# Minibinder replacements against a Runella DUF5615 domain-containing protein

The surface covered on this DUF5615 domain-containing protein from Runella comprised two helical stretches and nearby loops, mixing aromatic and aliphatic side chains with polar and charged ones. A 67-residue minibinder met it mainly through its second and third helices.

Target sequence: MKFLLDENLPSYYSEVFCIDKNHEGFHVSDYGLTNTPDDVIRVFAQANGFTIVTFDLDFSRLAALNNEAKPSVLTFRTSKMSKTFLKSFVENHLSELLPYLETGATVTVDDRKIRIKQLPF

Starting binder: QRLRELYEALARSGLSRARRRGYALLFEAAPNMSRRDYEILAEYIRRQRLGPVYEVFLAYARELDAQ

The predicted pose of the binder on its target:
């Protein structure tokens, strides 16, 4: 699965998703998409088979408005975000999320729980 | 054909490799985009003031509209 980190996450965090040969991590800067409207990033992600990884709710809101199964969105709403936290999350939780992300979902992670909503809404 | 024109326009644009790759992937996906999504993309490219690159996107849009 391919993951695309938006501008609000440090670009080097994308390497966290480069676990075994089954997954790849990218940042919007890898494609010159910094300072780019979220709707354009959504179009790019959908067209190229990316799951969006973000620290704000804007992409989940766009998913609701567009009535499409893709792109899937993984949103972190945690009080802290570090590379160590993200690595631990991927190691401990990504495999259980993959079936939902592959089919089409918004996944929101806060300090207390992981919320999964299947797309389209 | 239009893909070659895009690569030539990108080569003359002065854009970074990352930006050239991003625009190429968007254009390659254009045949499969909804009209709404293509219009979002076209407006974004227009605002970037990338004349030669935008002209290739416009030429392709006219071909889609003629179908």
């Amino acid at each position: 699965m391919k993951f695309l980190l938006d501008e609000n996450l440090p670009s080097y965090y994308s390497e966290v998703f480069c676990i075994d040969k089954n997954h790849e991590g990218f940042h919007v800067s890898d494609y010159g998409l910094t300072n780019t409207p979220d709707d354009v990033i959504r179009v790019f992600a959908q067209a190229n088979g990316f799951t969006i990884v973000t620290f704000d709710l804007d992409f989940s809101r766009l998913a609701a408005l567009n009535n499409e199964a893709k792109p899937s969105v993984l949103t972190f709403r945690t009080s802290k975000m570090s590379k160590t936290f993200l690595k631990s999350f991927v190691e401990n939780h990504l495999s259980e999320l993959l079936p939902y992300l592959e089919t089409g979902a918004t996944v929101t992670v806060d300090d207390r729980k992981i919320r999964i909503k299947q797309l389209p809404f | 054909q239009r893909l070659r024109e895009l690569y030539e326009a990108l080569a003359r644009s002065g854009l970074s490799r990352a930006r050239r790759r991003g625009y190429a992937l968007l254009f390659e996906a254009a045949p499969n985009m909804s009209r709404r999504d293509y219009e979002i993309l076209a407006e974004y490219i227009r605002r970037q003031r990338l004349g030669p690159v935008y002209e290739v996107f416009l030429a392709y849009a006219r071909e889609l509209d003629a179908q």

All structures were computed, and every verdict on binding is a prediction from the modeled interface, not a measurement. Each variant was built on and compared with the baseline, the best design up to then. Replaced residues always belong to the binder.

## Arg36→Tyr

Arg36, in helix 3, hydrogen-bonded to target Asn66 but lay near the like-charged target Arg42. The variant ranked about the same and was not kept. Tyrosine only grazed target Asp39, Arg42 and Asn66, so relief from repulsion may have offset the lost bond.

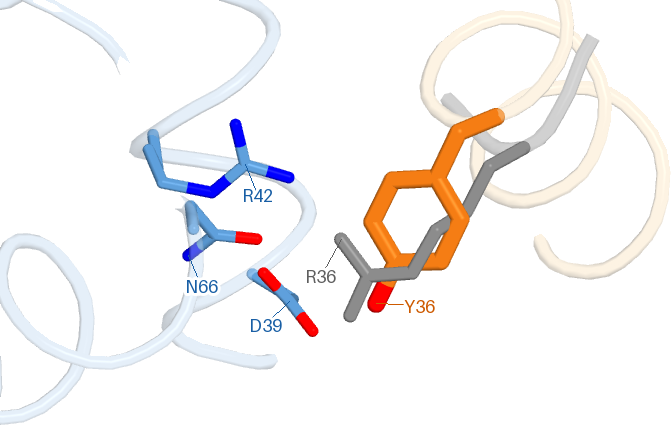
Arg36→Tyr near Asp39, Arg42 and Asn66, with the old side chain gray, the new one orange and target residues blue. Dashes in these pictures mark polar contacts in a single prediction; the discussion ignores those that don't recur across predictions.

## Arg19→Trp and Leu25→Arg

In helix 2, Arg19 rested on target Gly32, and Leu25 on target Tyr31 and Phe44. The pair ranked worse, with no reliable binding pose. Placing a charge against two aromatic rings was plausibly costly, though tryptophan may have contributed.

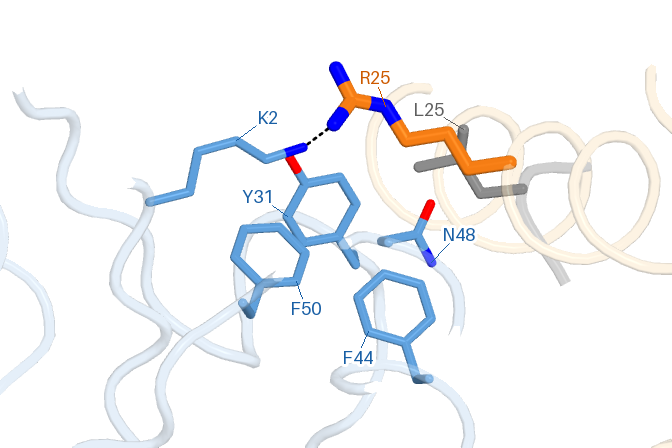
Leu25→Arg with target Lys2, Tyr31, Phe44, Asn48 and Phe50.

## Tyr44→Met

Tyr44, in helix 3, hydrogen-bonded to target Thr36 and packed against it, Pro37 and Val40. Methionine ranked far worse and left the pose uncertain. It offers neither a flat ring nor a hydroxyl, and either loss could have mattered.

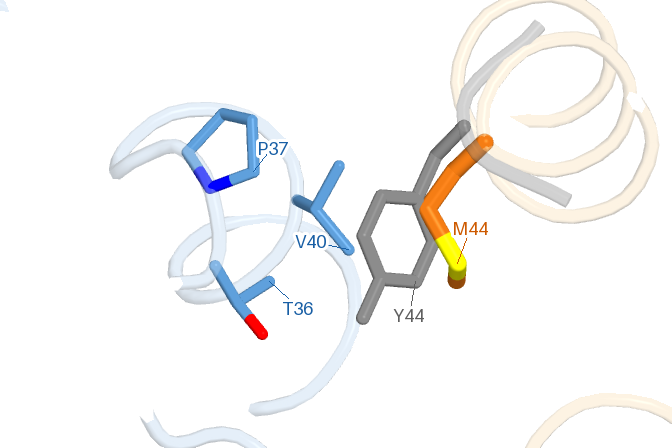
Tyr44→Met with target Thr36, Pro37 and Val40.

## Ala18→Gly and Asp37→Tyr

Ala18, in helix 2, touched target Tyr31. Asp37, in helix 3, formed a salt bridge with target Arg42 and contacted target Val43, near the like-charged target Glu68. Together the replacements ranked far worse, and no dependable complex emerged. Glycine may have loosened the helix, or tyrosine may have suited the charged site poorly.

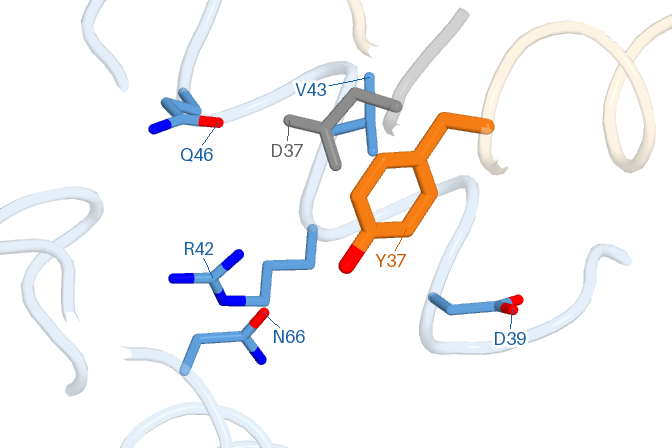
Asp37→Tyr with target Asp39, Arg42, Val43, Gln46 and Asn66.

## Leu26→Pro

Leu26 lay against target Phe44 from within helix 2. This variant ranked far worse and could not be placed with confidence. Proline lacks a backbone amide hydrogen and probably distorted the helix while removing leucine's contact.

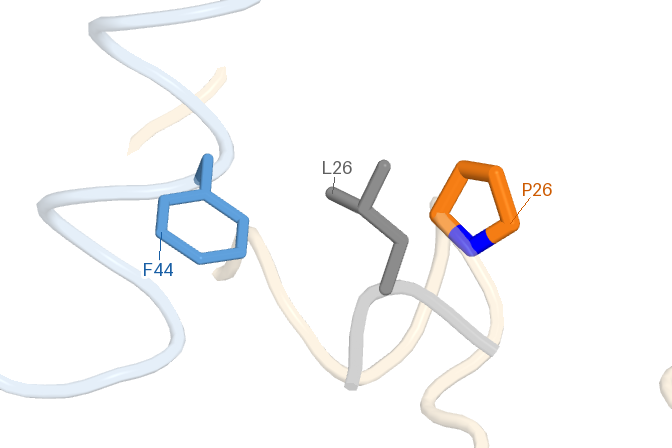
Leu26→Pro laid onto the earlier design's pose, beside target Phe44.

## Leu26→Phe and Ala29→Gly

Leu26 contacted only target Phe44, while Ala29, a turn further along, packed against target Ala47. The combination ranked far better and became the baseline.

Phe26 reached target Leu33 and Val40 as well as Phe44, whereas Gly29 just brushed target Ala47 and Asn48. New hydrogen bonds joined the binder's Leu25 backbone to target Asn48, and binder Asn32 to target Gln46 and the Ala47 backbone. Binder Ile40 lost its packing on target Asp39. The ring probably filled the hydrophobic patch more fully and glycine may have allowed a closer approach, but neither was tested alone.

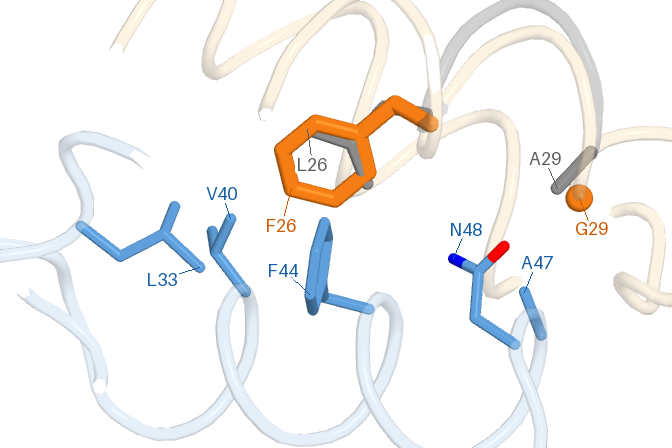
Leu26→Phe and Ala29→Gly with target Leu33, Val40, Phe44, Ala47 and Asn48.

## Ala18→His and Tyr44→Leu

Ala18 now skimmed target Ser29 through Gly32, and Tyr44 retained its hold on target Thr36, Pro37 and Val40. The variant ranked far worse, lacking a trustworthy pose. The earlier methionine result made the loss of tyrosine the likelier cause, although histidine's share was unknown.

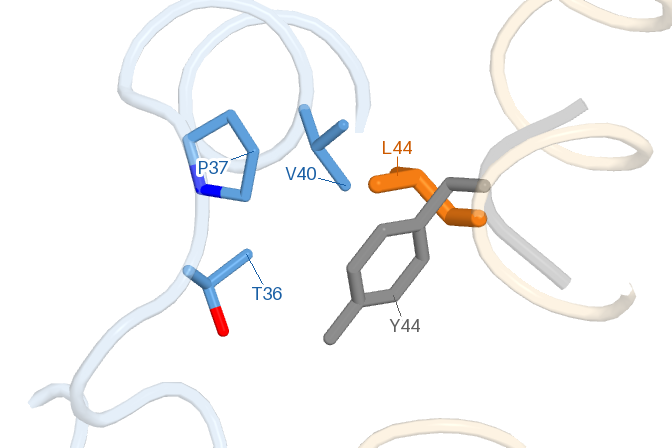
Tyr44→Leu laid onto the earlier design's pose, with target Thr36, Pro37 and Val40.

## Arg19→Glu and Gly22→Ile

Arg19 leaned on target Gly32, and Gly22, also in helix 2, lightly touched target Tyr31 and Phe44. These replacements ranked far worse, with no convincing placement. Isoleucine may have crowded the target's rings, and the charge reversal could also have hurt.

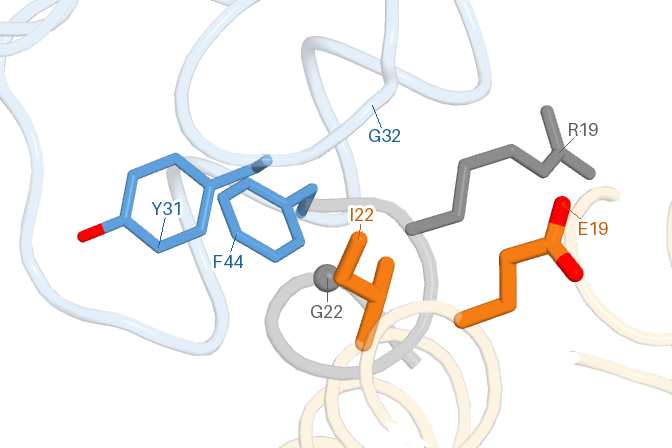
Gly22→Ile and Arg19→Glu with target Tyr31, Gly32 and Phe44.

## Met33→Thr and Ile40→Trp

Loop residue Met33 covered target Val43 and Ala47, while Ile40, in helix 3, grazed target Asp39, Val40, Arg42 and Val43. The result ranked far worse and its pose was unreliable. Threonine may have been too short and polar for the hydrophobic contact, or tryptophan too large.

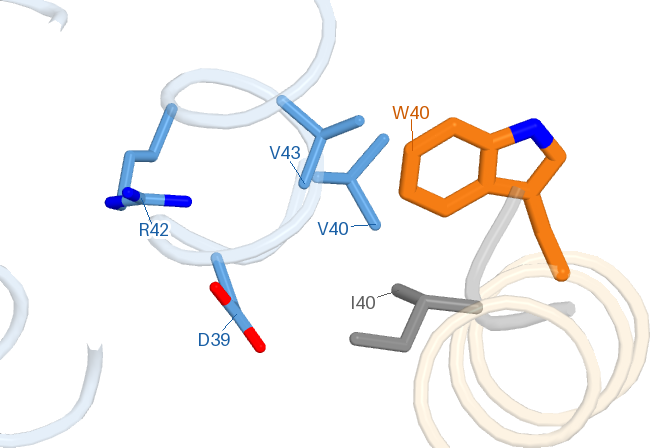
Ile40→Trp with target Asp39, Val40, Arg42 and Val43.

## Asp37→Glu

Asp37 still paired with target Arg42 and touched target Val43. Lengthening it left the ranking essentially unchanged, so aspartate stayed. Glu37 lost the salt bridge but remained against Val43 and near target Glu68, while binder Ile40 gained packing on target Asp39, Val40 and Val43. Either that packing compensated or the bridge contributed little.

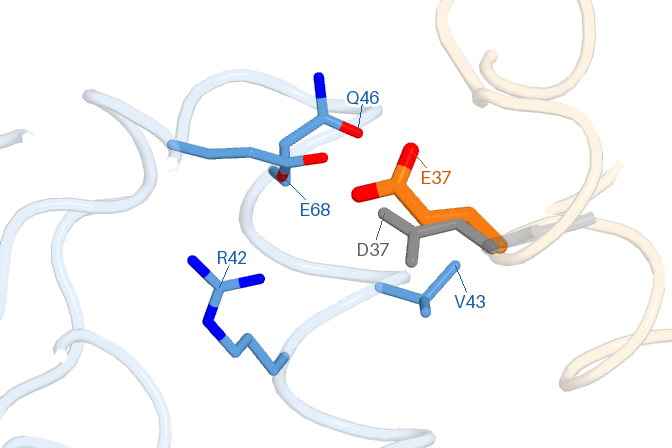
Asp37→Glu with target Arg42, Val43, Gln46 and Glu68.

## Gly22→Val and Gly29→Ile

Both glycines made only faint contact, Gly22 with target Tyr31 and Phe44, and Gly29 with target Ala47 and Asn48. Replacing them ranked far worse and yielded no credible pose. Branched side chains at either site could have held helix 2 away from the target.

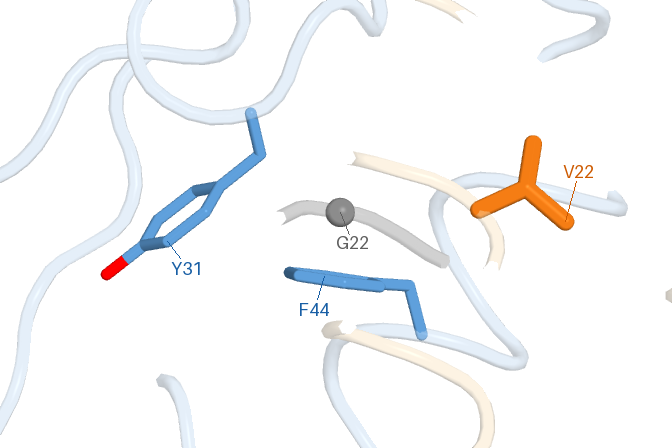
Gly22→Val laid onto the earlier design's pose, with target Tyr31 and Phe44.

## Gly22→Val and Asp37→His

Gly22 faced target Tyr31 and Phe44, and Asp37 supplied the salt bridge to target Arg42. This pair ranked far worse, without a well-defined binding mode. Since glutamate had lost the bridge harmlessly, crowding by valine seemed likelier, though histidine also removed the negative charge.

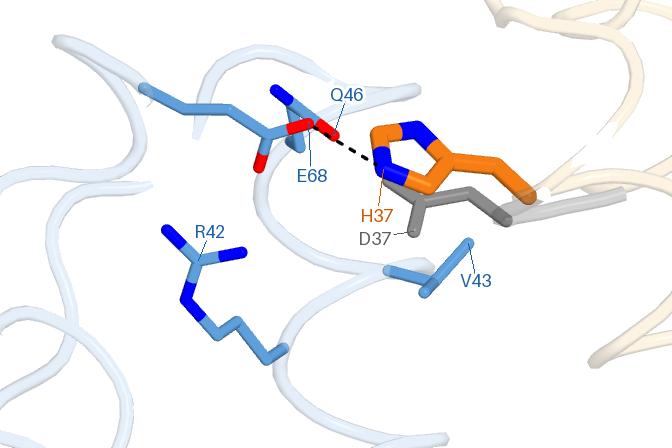
Asp37→His with target Arg42, Val43, Gln46 and Glu68.

## Gly22→Tyr

Here Gly22, close to target Tyr31 and Phe44, was replaced alone. Tyrosine ranked far worse, and the model found no secure pose. Together with the isoleucine and valine variants, this suggested that glycine's sparse contacts reflected a tight fit with little room for a side chain.

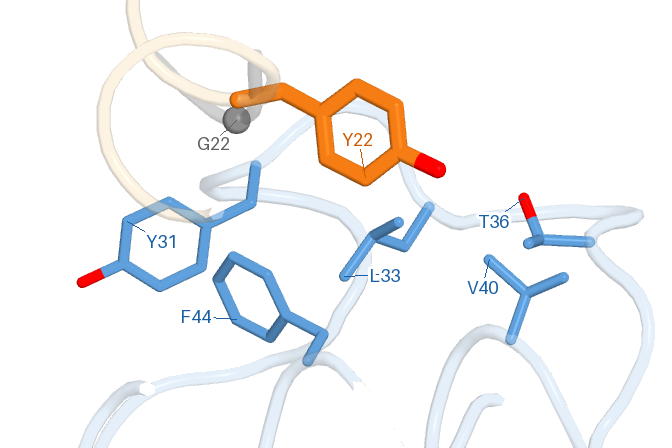
Gly22→Tyr with target Tyr31, Leu33, Thr36, Val40 and Phe44.

## Glu55→Arg

Glu55, in helix 4, had no persistent contact with the target. Reversing its charge made no appreciable difference to the ranking, and the baseline stood. Arginine made no lasting contact either, as expected away from the interface.

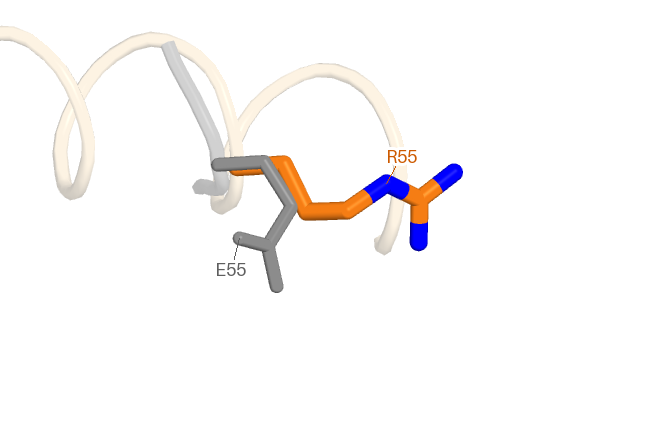
Glu55→Arg, with no target residue close enough to draw.

## Ala18→Tyr

Ala18 lay loosely beside target Ser29 through Gly32. The variant ranked level with the baseline and was set aside. Tyr18 packed against target Asp30, suggesting an edge position that had room for a ring but gained little from it.

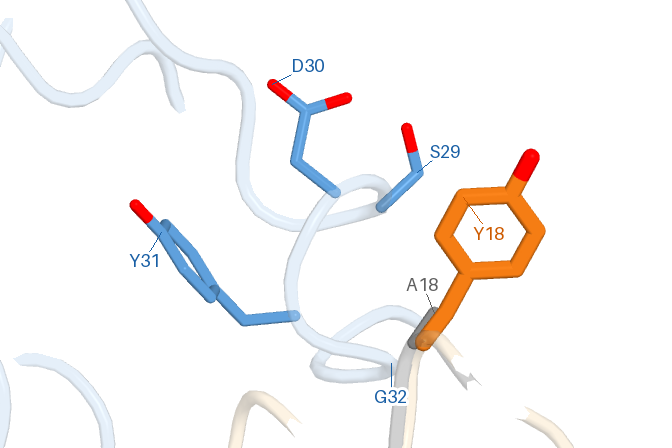
Ala18→Tyr with target Ser29, Asp30, Tyr31 and Gly32.

## Leu15→Ala

Leu15 sat in a loop before helix 2, with no consistent target contact. Alanine ranked better and was carried forward. It too stayed off the target, while binder Ile40 gained packing on target Val43 and binder Arg19 lost its packing on target Gly32. A small shift in the binder was possible, but the contacts did not clearly explain the gain.

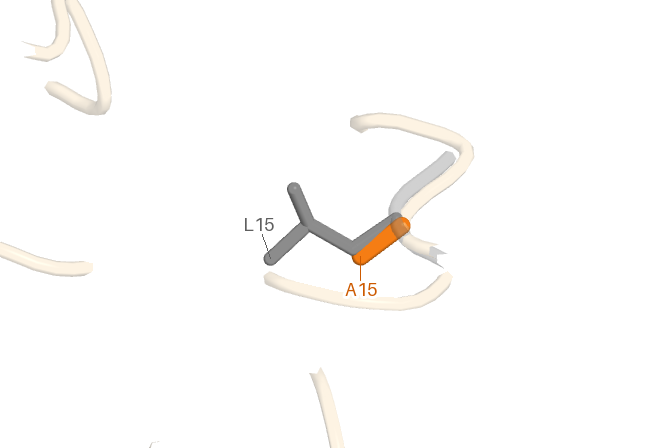
Leu15→Ala, with no target residue within drawing distance.

## Gln1→Asn and Arg19→Gln

Gln1, at the amino terminus, made no regular target contact, and Arg19 now only skirted target Tyr31 and Gly32. The pair ranked better and became the baseline. Asn1 remained off the target and Gln19 kept the same light touch, so the contacts revealed neither the cause nor which replacement mattered.

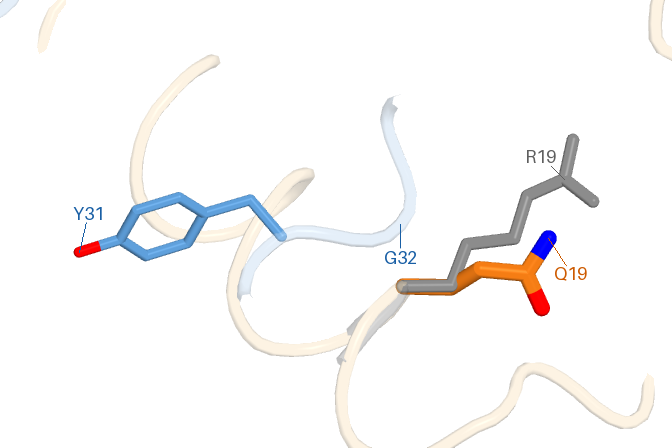
Arg19→Gln with target Tyr31 and Gly32.

## The resulting design and what the target wants

The best design carried Gln1→Asn, Leu15→Ala, Arg19→Gln, Leu26→Phe and Ala29→Gly. It ranked far better than the start, with a confidently predicted interface.

Final binder: NRLRELYEALARSGASRAQRRGYALFFEGAPNMSRRDYEILAEYIRRQRLGPVYEVFLAYARELDAQ

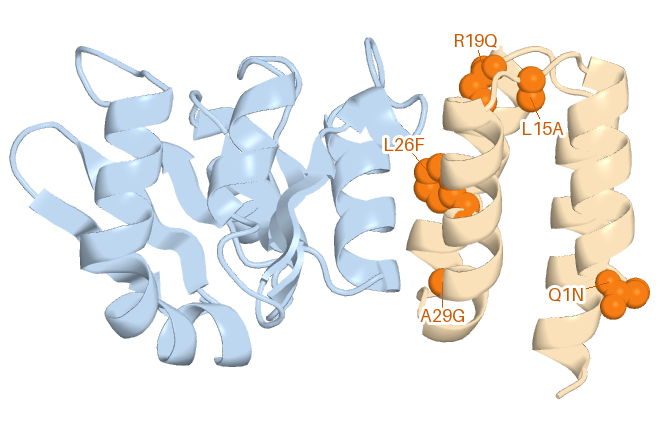
The whole final complex, with the target pale blue, the binder pale orange and side chains that differ from the start as orange spheres.

The predictions favored hydrophobic coverage around target Phe44. Binder Leu25 met it alongside target Tyr31 and Phe50, and binder Phe26 alongside target Leu33 and Val40. Phe26 was best kept with Gly29, since their benefit appeared jointly, along with hydrogen bonds around target Ala47 and Asn48. In helix 3, the models preferred binder Tyr44, whose ring and hydroxyl suited target Thr36, Pro37 and Val40. Binder Met33 and Ile40 covered target Val43, though neither was tested separately.

The margins looked more forgiving. Binder positions 18 and 36 accepted tyrosine, and position 37 took either acid, with or without the salt bridge to target Arg42.

Above all, the predictions favored keeping glycine at binder position 22 and tyrosine at 44, and avoiding proline at 26. On weaker evidence from paired replacements, they also argued against charge at 25, bulk at 29 or 40, a short polar residue at 33 and aromatic rings at 37.